Designing a minibinder against a gammaproteobacterial DUF3718 protein

The binder covered an arginine-rich, largely helical surface of a DUF3718 domain-containing protein from Gammaproteobacteria, where nonpolar side chains lay among the positive charges. Binding outcomes here were estimated from computed structures, and neither the structures nor the outcomes were measured.

Target sequence: MKSFILGSLIAATAVAGVSFSQPAKAQNELALSLCTYVQGDDTMRLRKKLRDSRVRMRDVYSGIQCNGQSLLQFAMTNGSNEIGTFMVGRLSVDDLASSGDYQWAQQNGHGGSPIAAAIKERAGL

Starting binder, 73 residues: SSEEEEEEEAAEALAFLEYADDEFSEDEEVDVKELREVIEEFRAEFPDAPLSPEARRLLRRLERRLRRLERQQ

Modelled complex:
Amino acid sequence: MKSFILGSLIAATAVAGVSFSQPAKAQNELALSLCTYVQGDDTMRLRKKLRDSRVRMRDVYSGIQCNGQSLLQFAMTNGSNEIGTFMVGRLSVDDLASSGDYQWAQQNGHGGSPIAAAIKERAGL
Amino acid sequence: SSEEEEEEEAAEALAFLEYADDEFSEDEEVDVKELREVIEEFRAEFPDAPLSPEARRLLRRLERRLRRLERQQ
């Protein structure tokens, strides 16, 4: 019984609405993973990474940049429409409204992006 | 053994539902489409998983919230 719990109990399963306070090295690994999945439009791996890391997109979004862009800006730059609209759905309305990502889209040639449309719709812009 | 595999799958299903319950807890801006997709993902990933009582309770809570939101259209 005790030793048979392979893999299932290795991942501690306390999901918390966390202040993300991990060391900078762990945060860099998370950021690199999320940027990689956004670049590849790999929504499934992004969902799994968030779950395995016990973090919510809304809690980490503002702390992550990919090549100097926010995750949504990076998604628009890469045409990663599936993962971008997924992320829009997991961010708070207030955060989307105040992020500047919709304005960035308009100013950087991405006004026609489905991601920009999703931001506008969800945030009431 | 088959018992060990069953226990591992049950624990993984519980972890999924705990994460989902937290992700969609208490926020006024729950996106109905996103909640539906998470429940669909759960069922696709764990179609025959034996669910602990806690996992069943969490899944029922998510499903009730989805049904309520869908009726509000």

Initially, binder F16 lay against target R51, while binder Y19 rested on target L50, R51 and V55 and hydrogen-bonded to the V55 backbone. Binder F24 leaned on target R90, and several acidic side chains paired with target arginines. Mutations always refer to the binder. Each variant was compared with the parent sequence, meaning the best design up to that point.

Carrying F24T and E41Q, the binder was predicted to be greatly impaired in binding. In the parent, F24 in helix 1 covered target R90, and E41 in helix 2 formed salt bridges with target R47 and R51. The variant lacked both the ring and the charge and could not be placed reliably, so the cause remained open.

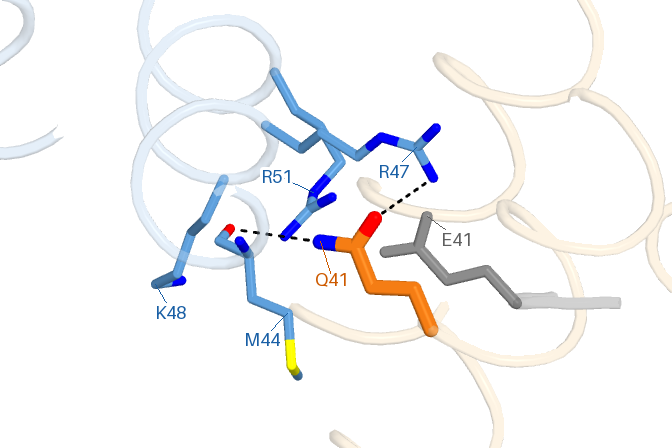
E41Q with target M44, R47, K48 and R51; in close-ups the old side chain is gray, the new one orange and the target's residues blue. The close-ups each come from a single predicted structure, whose polar contacts are dashed; the text counts only contacts that most of the models share.

With E7I and D31E, binding held roughly steady, per the model. Position 7 in helix 1 made no lasting contact either way. In the loop, D31 had only grazed target G89 and R122, whereas the longer glutamate formed a salt bridge with R122. That brought no evident benefit, and the parent was kept.

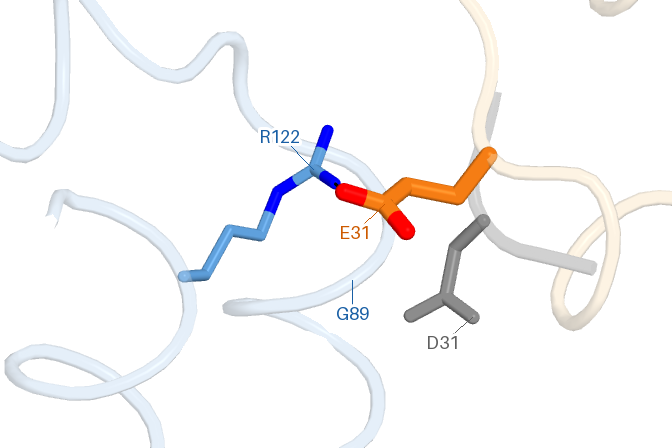
D31E with target G89 and R122.

As far as predicted binding went, combining D27E, E29N, E34R and E41D was highly detrimental. In the parent's loop, D27 had no stable partner and E29 touched target V93. E34 in helix 2 paired with target R47 and R90, and E41 with R47 and R51. An arginine at 34 could have repelled those neighbors, but no dependable complex emerged to show it.

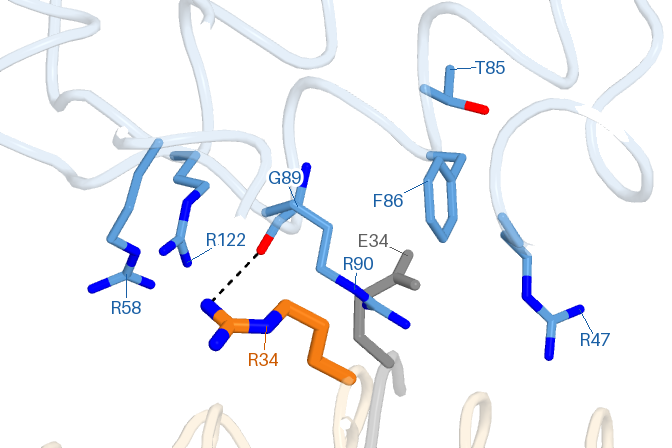
E34R with target R47, G89, R90 and nearby residues.

In this model, D22T with E34Q appeared to leave the binder better at binding the target. In helix 1, T22 replaced a salt bridge to target R56 with a backbone hydrogen bond. Q34 gave up the glutamate's salt bridges but hydrogen-bonded to target R90 and the F86 backbone, while nestling against G89 and R90. An amide can donate a hydrogen bond to a backbone carbonyl, which a carboxylate cannot, and that may have helped. Binder E29 also gained bonds to target R58 and R122. Both mutations entered the parent sequence.

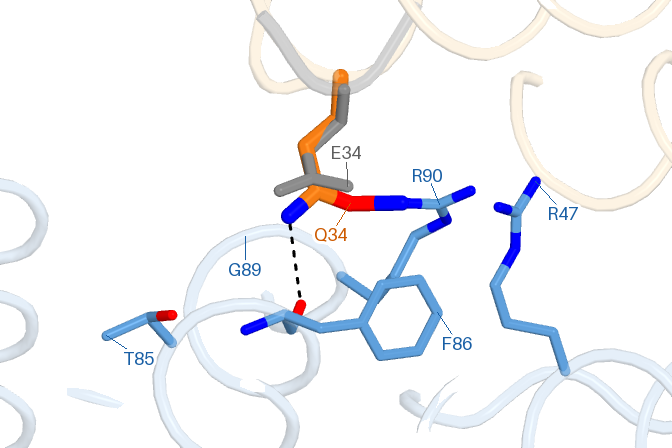
E34Q with target R47, T85, F86, G89 and R90.

Y19M, D31T, V38I and E41N were evaluated together, and the computed verdict was strongly unfavorable. Y19 in helix 1 had spanned target L50, R51, R54 and V55, and methionine offered neither its ring nor its hydroxyl. D31 had lain against target G89, V38 had brushed R47 and R90, and E41 had paired with R47. Without a credible pose, these changes could not be separated.

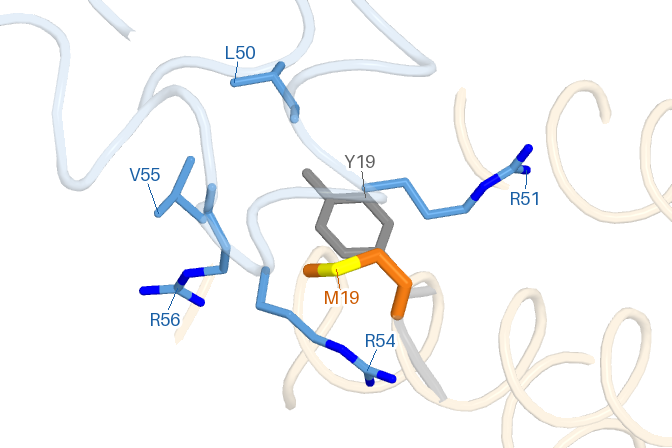
Y19M with target L50, R51, R54 and V55, the variant laid onto the earlier design's pose.

With Y19I and Q34W in place, binding was expected to be much poorer. Isoleucine could not reproduce the tyrosine's hydrogen bond to target V55, and a bulky tryptophan may have fitted badly where Q34 approached target F86 and G89. Both explanations were tentative, since the model found no convincing arrangement.

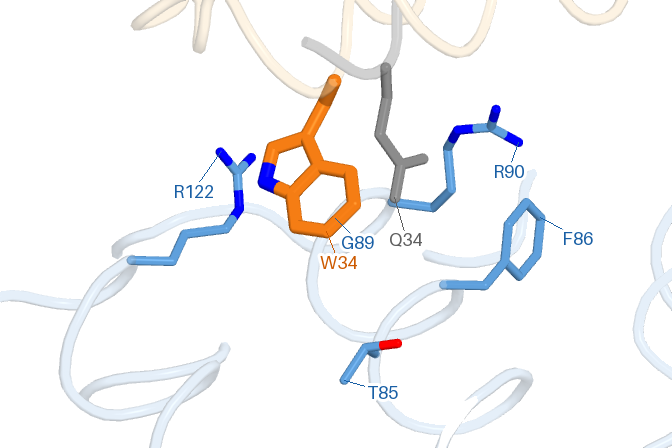
Q34W with target F86, G89, R90 and nearby residues.

Carrying T22Q and F24Q, the binder came out severely impaired in the prediction. Neither glutamine held on to the target, so the backbone bond to target R56 and the aromatic contact with R90 disappeared. Binder E26 picked up R56, but E28, E29 and D31 lost contacts, suggesting that the disturbance extended along the loop.

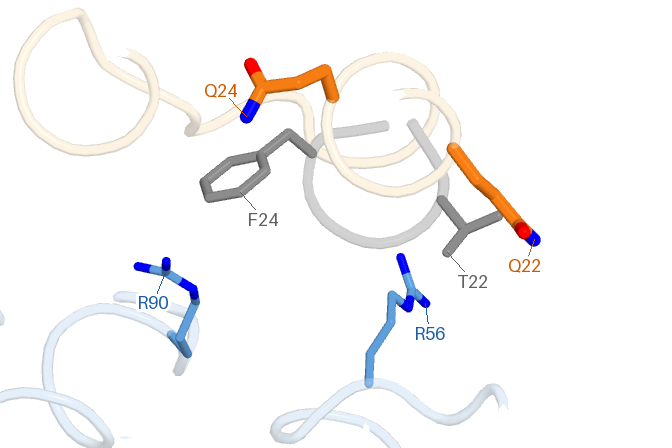
T22Q and F24Q with target R56 and R90.

When Q34N and E54R were tried, modelled binding dropped sharply. Binder position 54, in helix 3, stayed clear of the target. The shorter N34 still bonded to target R90, but its backbone partner shifted from F86 to G89. Binder E23 gained a bond to target R58, while T22 and E29 lost their bonds. The interface seemed to have shifted, though the added positive charge could also have mattered.

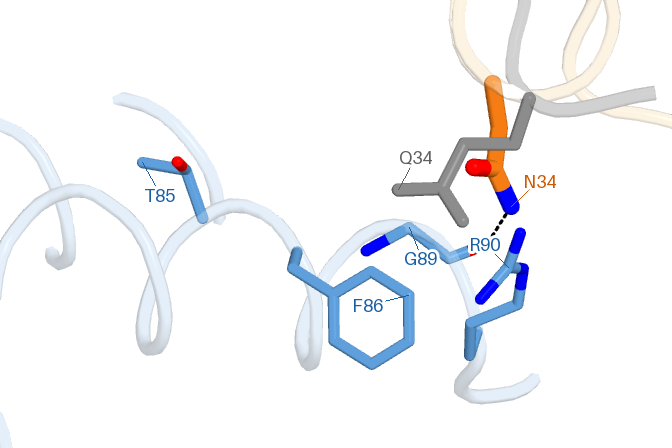
Q34N with target T85, F86, G89 and R90.

For predicted binding, Y19N with E23Y was very damaging. Asparagine was much smaller than the tyrosine spanning target L50 through V55, and Y23 removed the helix 1 charge that had paired with target R90. No trustworthy pose remained to show which loss mattered more.

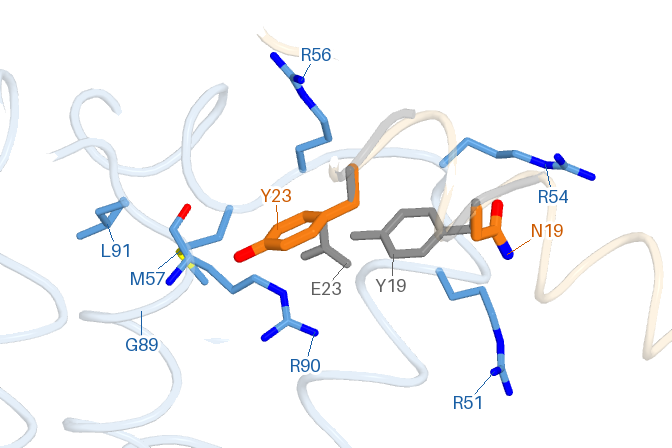
Y19N and E23Y with target R51, R54, R56 and R90, the variant laid onto the earlier design's pose.

In the model, E29Y and Q34L left the binder far worse at binding. Y29 leaned on target R122, but lost the glutamate's salt bridge there and its backbone bond to R58. L34 touched target F86 and R90 without the glutamine's hydrogen bonds, and binder T22 and D31 lost contacts too. Nonpolar contact at 34 may have been a poor substitute for polar bonding.

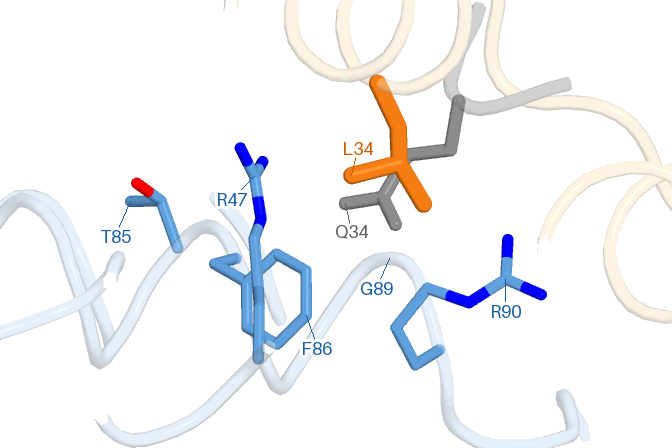
Q34L with target F86, G89, R90 and nearby residues.

E23L with F24W was assessed, and the prediction was decidedly unfavorable. Both parent residues had pressed against target R90, with E23 also balancing its charge. Leucine removed that pairing and tryptophan enlarged the ring. Either could have disturbed the fit, and the complex was too uncertain to tell.

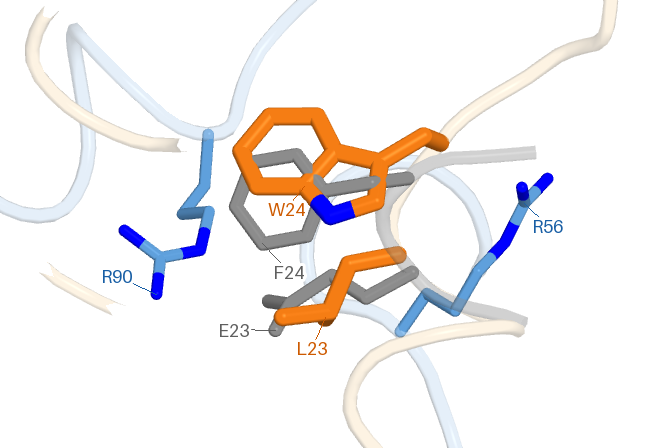
E23L and F24W with target R56 and R90, the variant laid onto the earlier design's pose.

Given E8R and Q34E, binding was likely to be poorer, according to the model. Position 8 in helix 1 had no regular partner before or after. E34 recovered its salt bridges to target R47 and R90, and binder D31 gained one to R122, but the bond to the target F86 backbone vanished. This supported the case for glutamine, although E8R prevented a clean comparison.

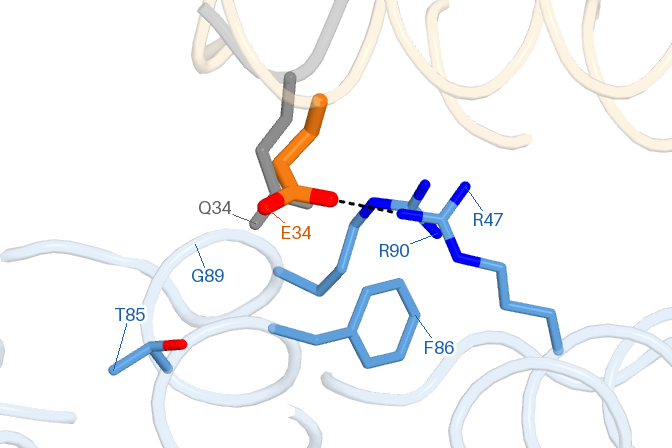
Q34E with target R47, F86, G89 and R90.

Bearing F16Y, Y19L, F24R and V30A, the binder was computed to be heavily impaired. The mutations altered the helix 1 rings facing target R51, V55 and R90, and trimmed a loop residue that had skimmed target R58 and R122. Lost aromatic surface and a new positive charge near R90 were plausible causes, but no reliable placement was found.

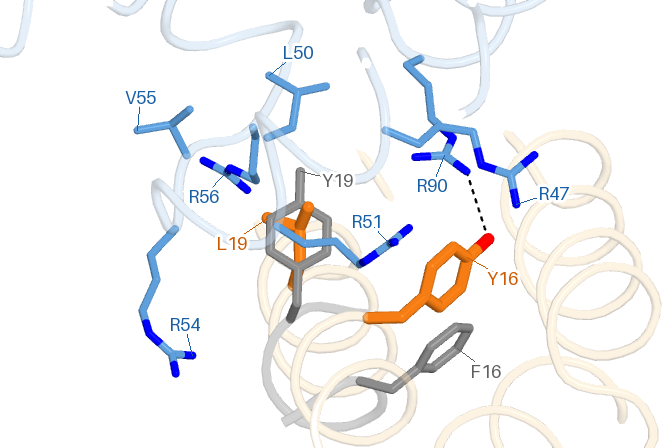
Y19L and F16Y with target L50, R51, R54, V55 and nearby residues.

On trying T22D and Q34N, binding fell, per the model. D22 made only glancing contact with target R56. N34 again bonded to the target G89 backbone instead of F86, and this time lost R90 as well. Binder E29 also lost its bond to target R58. Both asparagine variants were consistent with a side chain too short to do the glutamine's job.

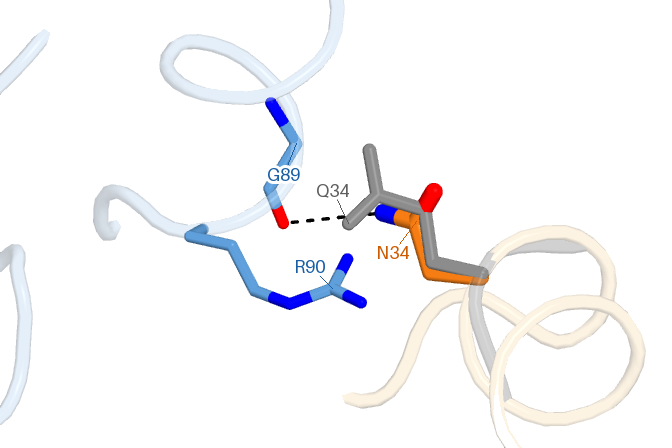
Q34N with target G89 and R90, the old binder laid onto the new pose.

As for modelled binding, the set E23D, E29P, V30T and E37D was beneficial. D23 kept the pairing with target R90 and added a salt bridge and backbone bond to R58. P29 exchanged the glutamate's interactions for contact with target V93 and a backbone bond to R122, and may have stiffened the loop. T30 stayed peripheral, and position 37 in helix 2 remained without a steady partner. Binder Q34 added a bond to the target T85 backbone, while E28 lost its salt bridges. No single mutation could be credited, and all four were carried forward.

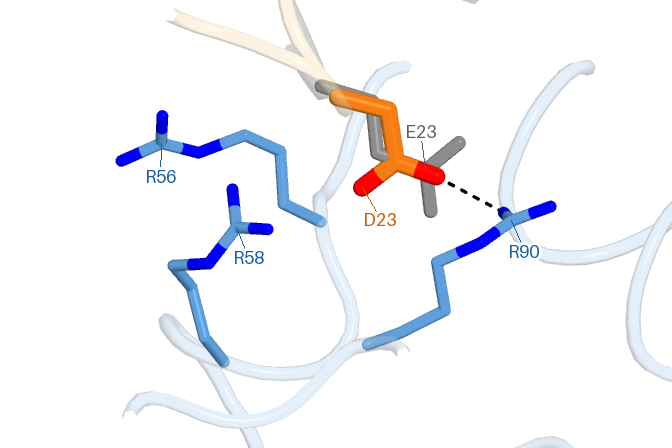
E23D with target R56, R58 and R90.

In the prediction, K33D and E41L appeared to make the binder better at binding. Position 33 in helix 2 made no sustained contact, though swapping lysine for aspartate may have suited the positive surface. L41 traded a salt bridge with target R47 for packing against M44 and R47, plausibly because methionine and the arginine's hydrocarbon stem offered a nonpolar patch. The binder's T22 bond to target R56 was lost despite the gain. Both mutations joined the parent sequence.

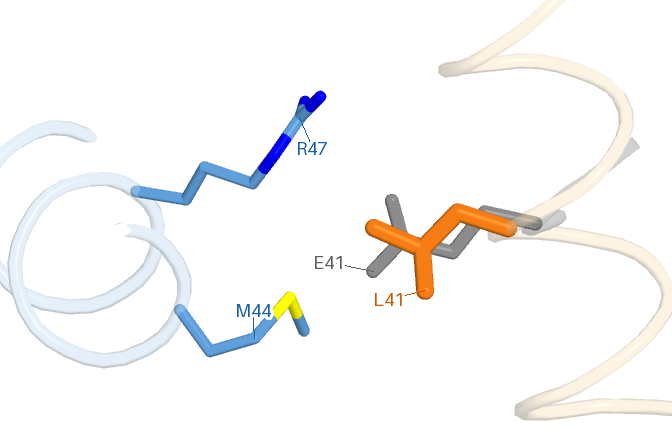
E41L with target M44 and R47.

E18D and D27S were evaluated as a pair, and the modelled effect was markedly unfavorable. E18 in helix 1 had only brushed target R54, but in this parent the loop residue D27 formed salt bridges with target R58, R90 and R122. Removing that charge was the likelier cause, although the variant gave no usable pose.

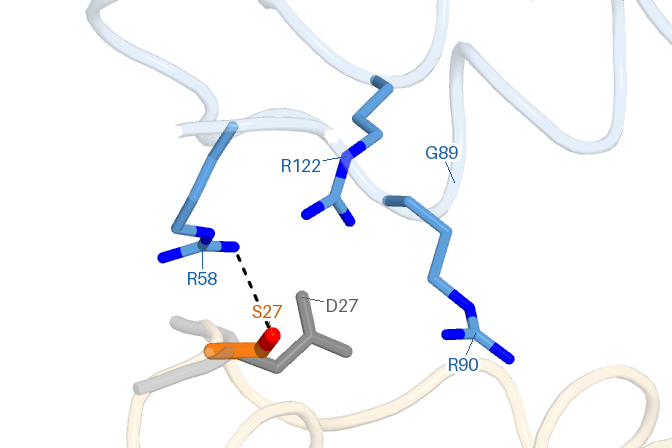
D27S with target R58, G89, R90 and R122.

With E28D and Q34T, binding was expected to be far poorer. E28 in the loop had been marginal, near target V93 and R122. Q34 had bonded to target R90 and the T85 and F86 backbone, which a short, branched threonine probably could not reach. The model could not settle on a complex.

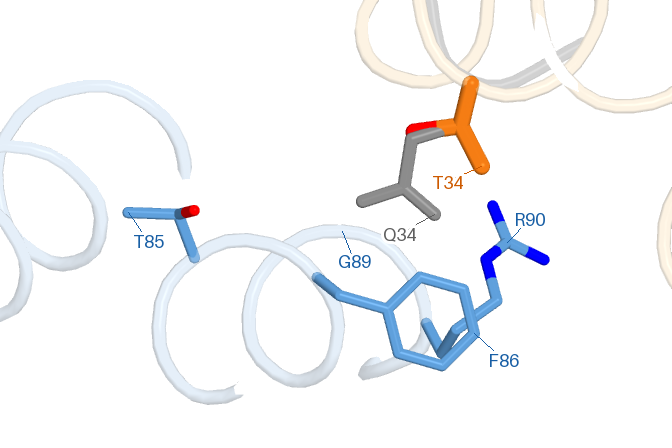
Q34T with target T85, F86, G89 and R90, the variant laid onto the earlier design's pose.

Carrying E28F and Q34H, the binder was predicted to be badly impaired. Phenylalanine put a ring where E28 had scarcely met the target. Histidine could still hydrogen-bond, but its rigid ring may not have matched the glutamine's geometry at target T85 and F86. Again, no dependable pose was available to check this.

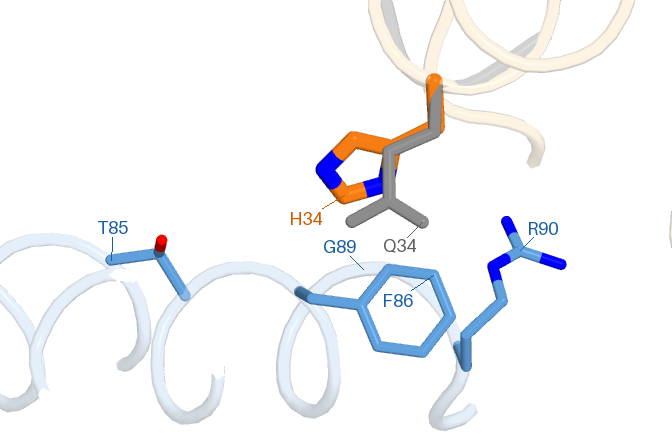
Q34H with target T85, F86, G89 and R90, the variant laid onto the earlier design's pose.

The best design overall carried D22T, E23D, E29P, V30T, K33D, E34Q, E37D and E41L. It had a confidently modelled interface and was predicted to bind far better than the starting binder.

Final sequence: SSEEEEEEEAAEALAFLEYADTDFSEDEPTDVDQLRDVIELFRAEFPDAPLSPEARRLLRRLERRLRRLERQQ

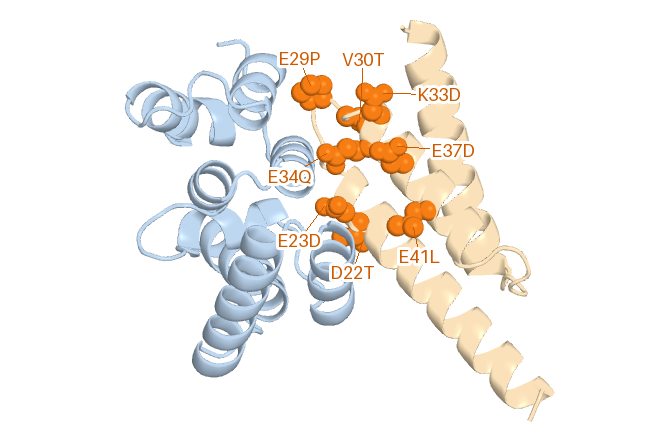
The whole final complex, with the target pale blue, the binder pale orange and side chains that differ from the start as orange spheres.

Since mutations always came in groups, the preferences at individual positions were inferences. The predictions favored keeping the binder's aromatics: F16 on target R51, Y19 across L50, R51, R54 and V55, and F24 on R90. They favored acids where the arginines gathered, with binder D23 at target R90, E26 at R56, and D27 among R58, R90 and R122. Elsewhere they favored shape and hydrogen bonding, with binder P29 against target V93, D31 against G89, L41 on M44 and R47, and a glutamine at 34 reaching R90 and the T85 and F86 backbone.

The changes to avoid, by these predictions, were replacing Y19 or F24, removing the charge at 23 or 27, and putting shorter, bulkier, nonpolar or charged residues at 34. Even on this positive surface, extra salt bridges did not guarantee better predicted binding, and the favored design had an amide and a leucine where two paired glutamates once sat.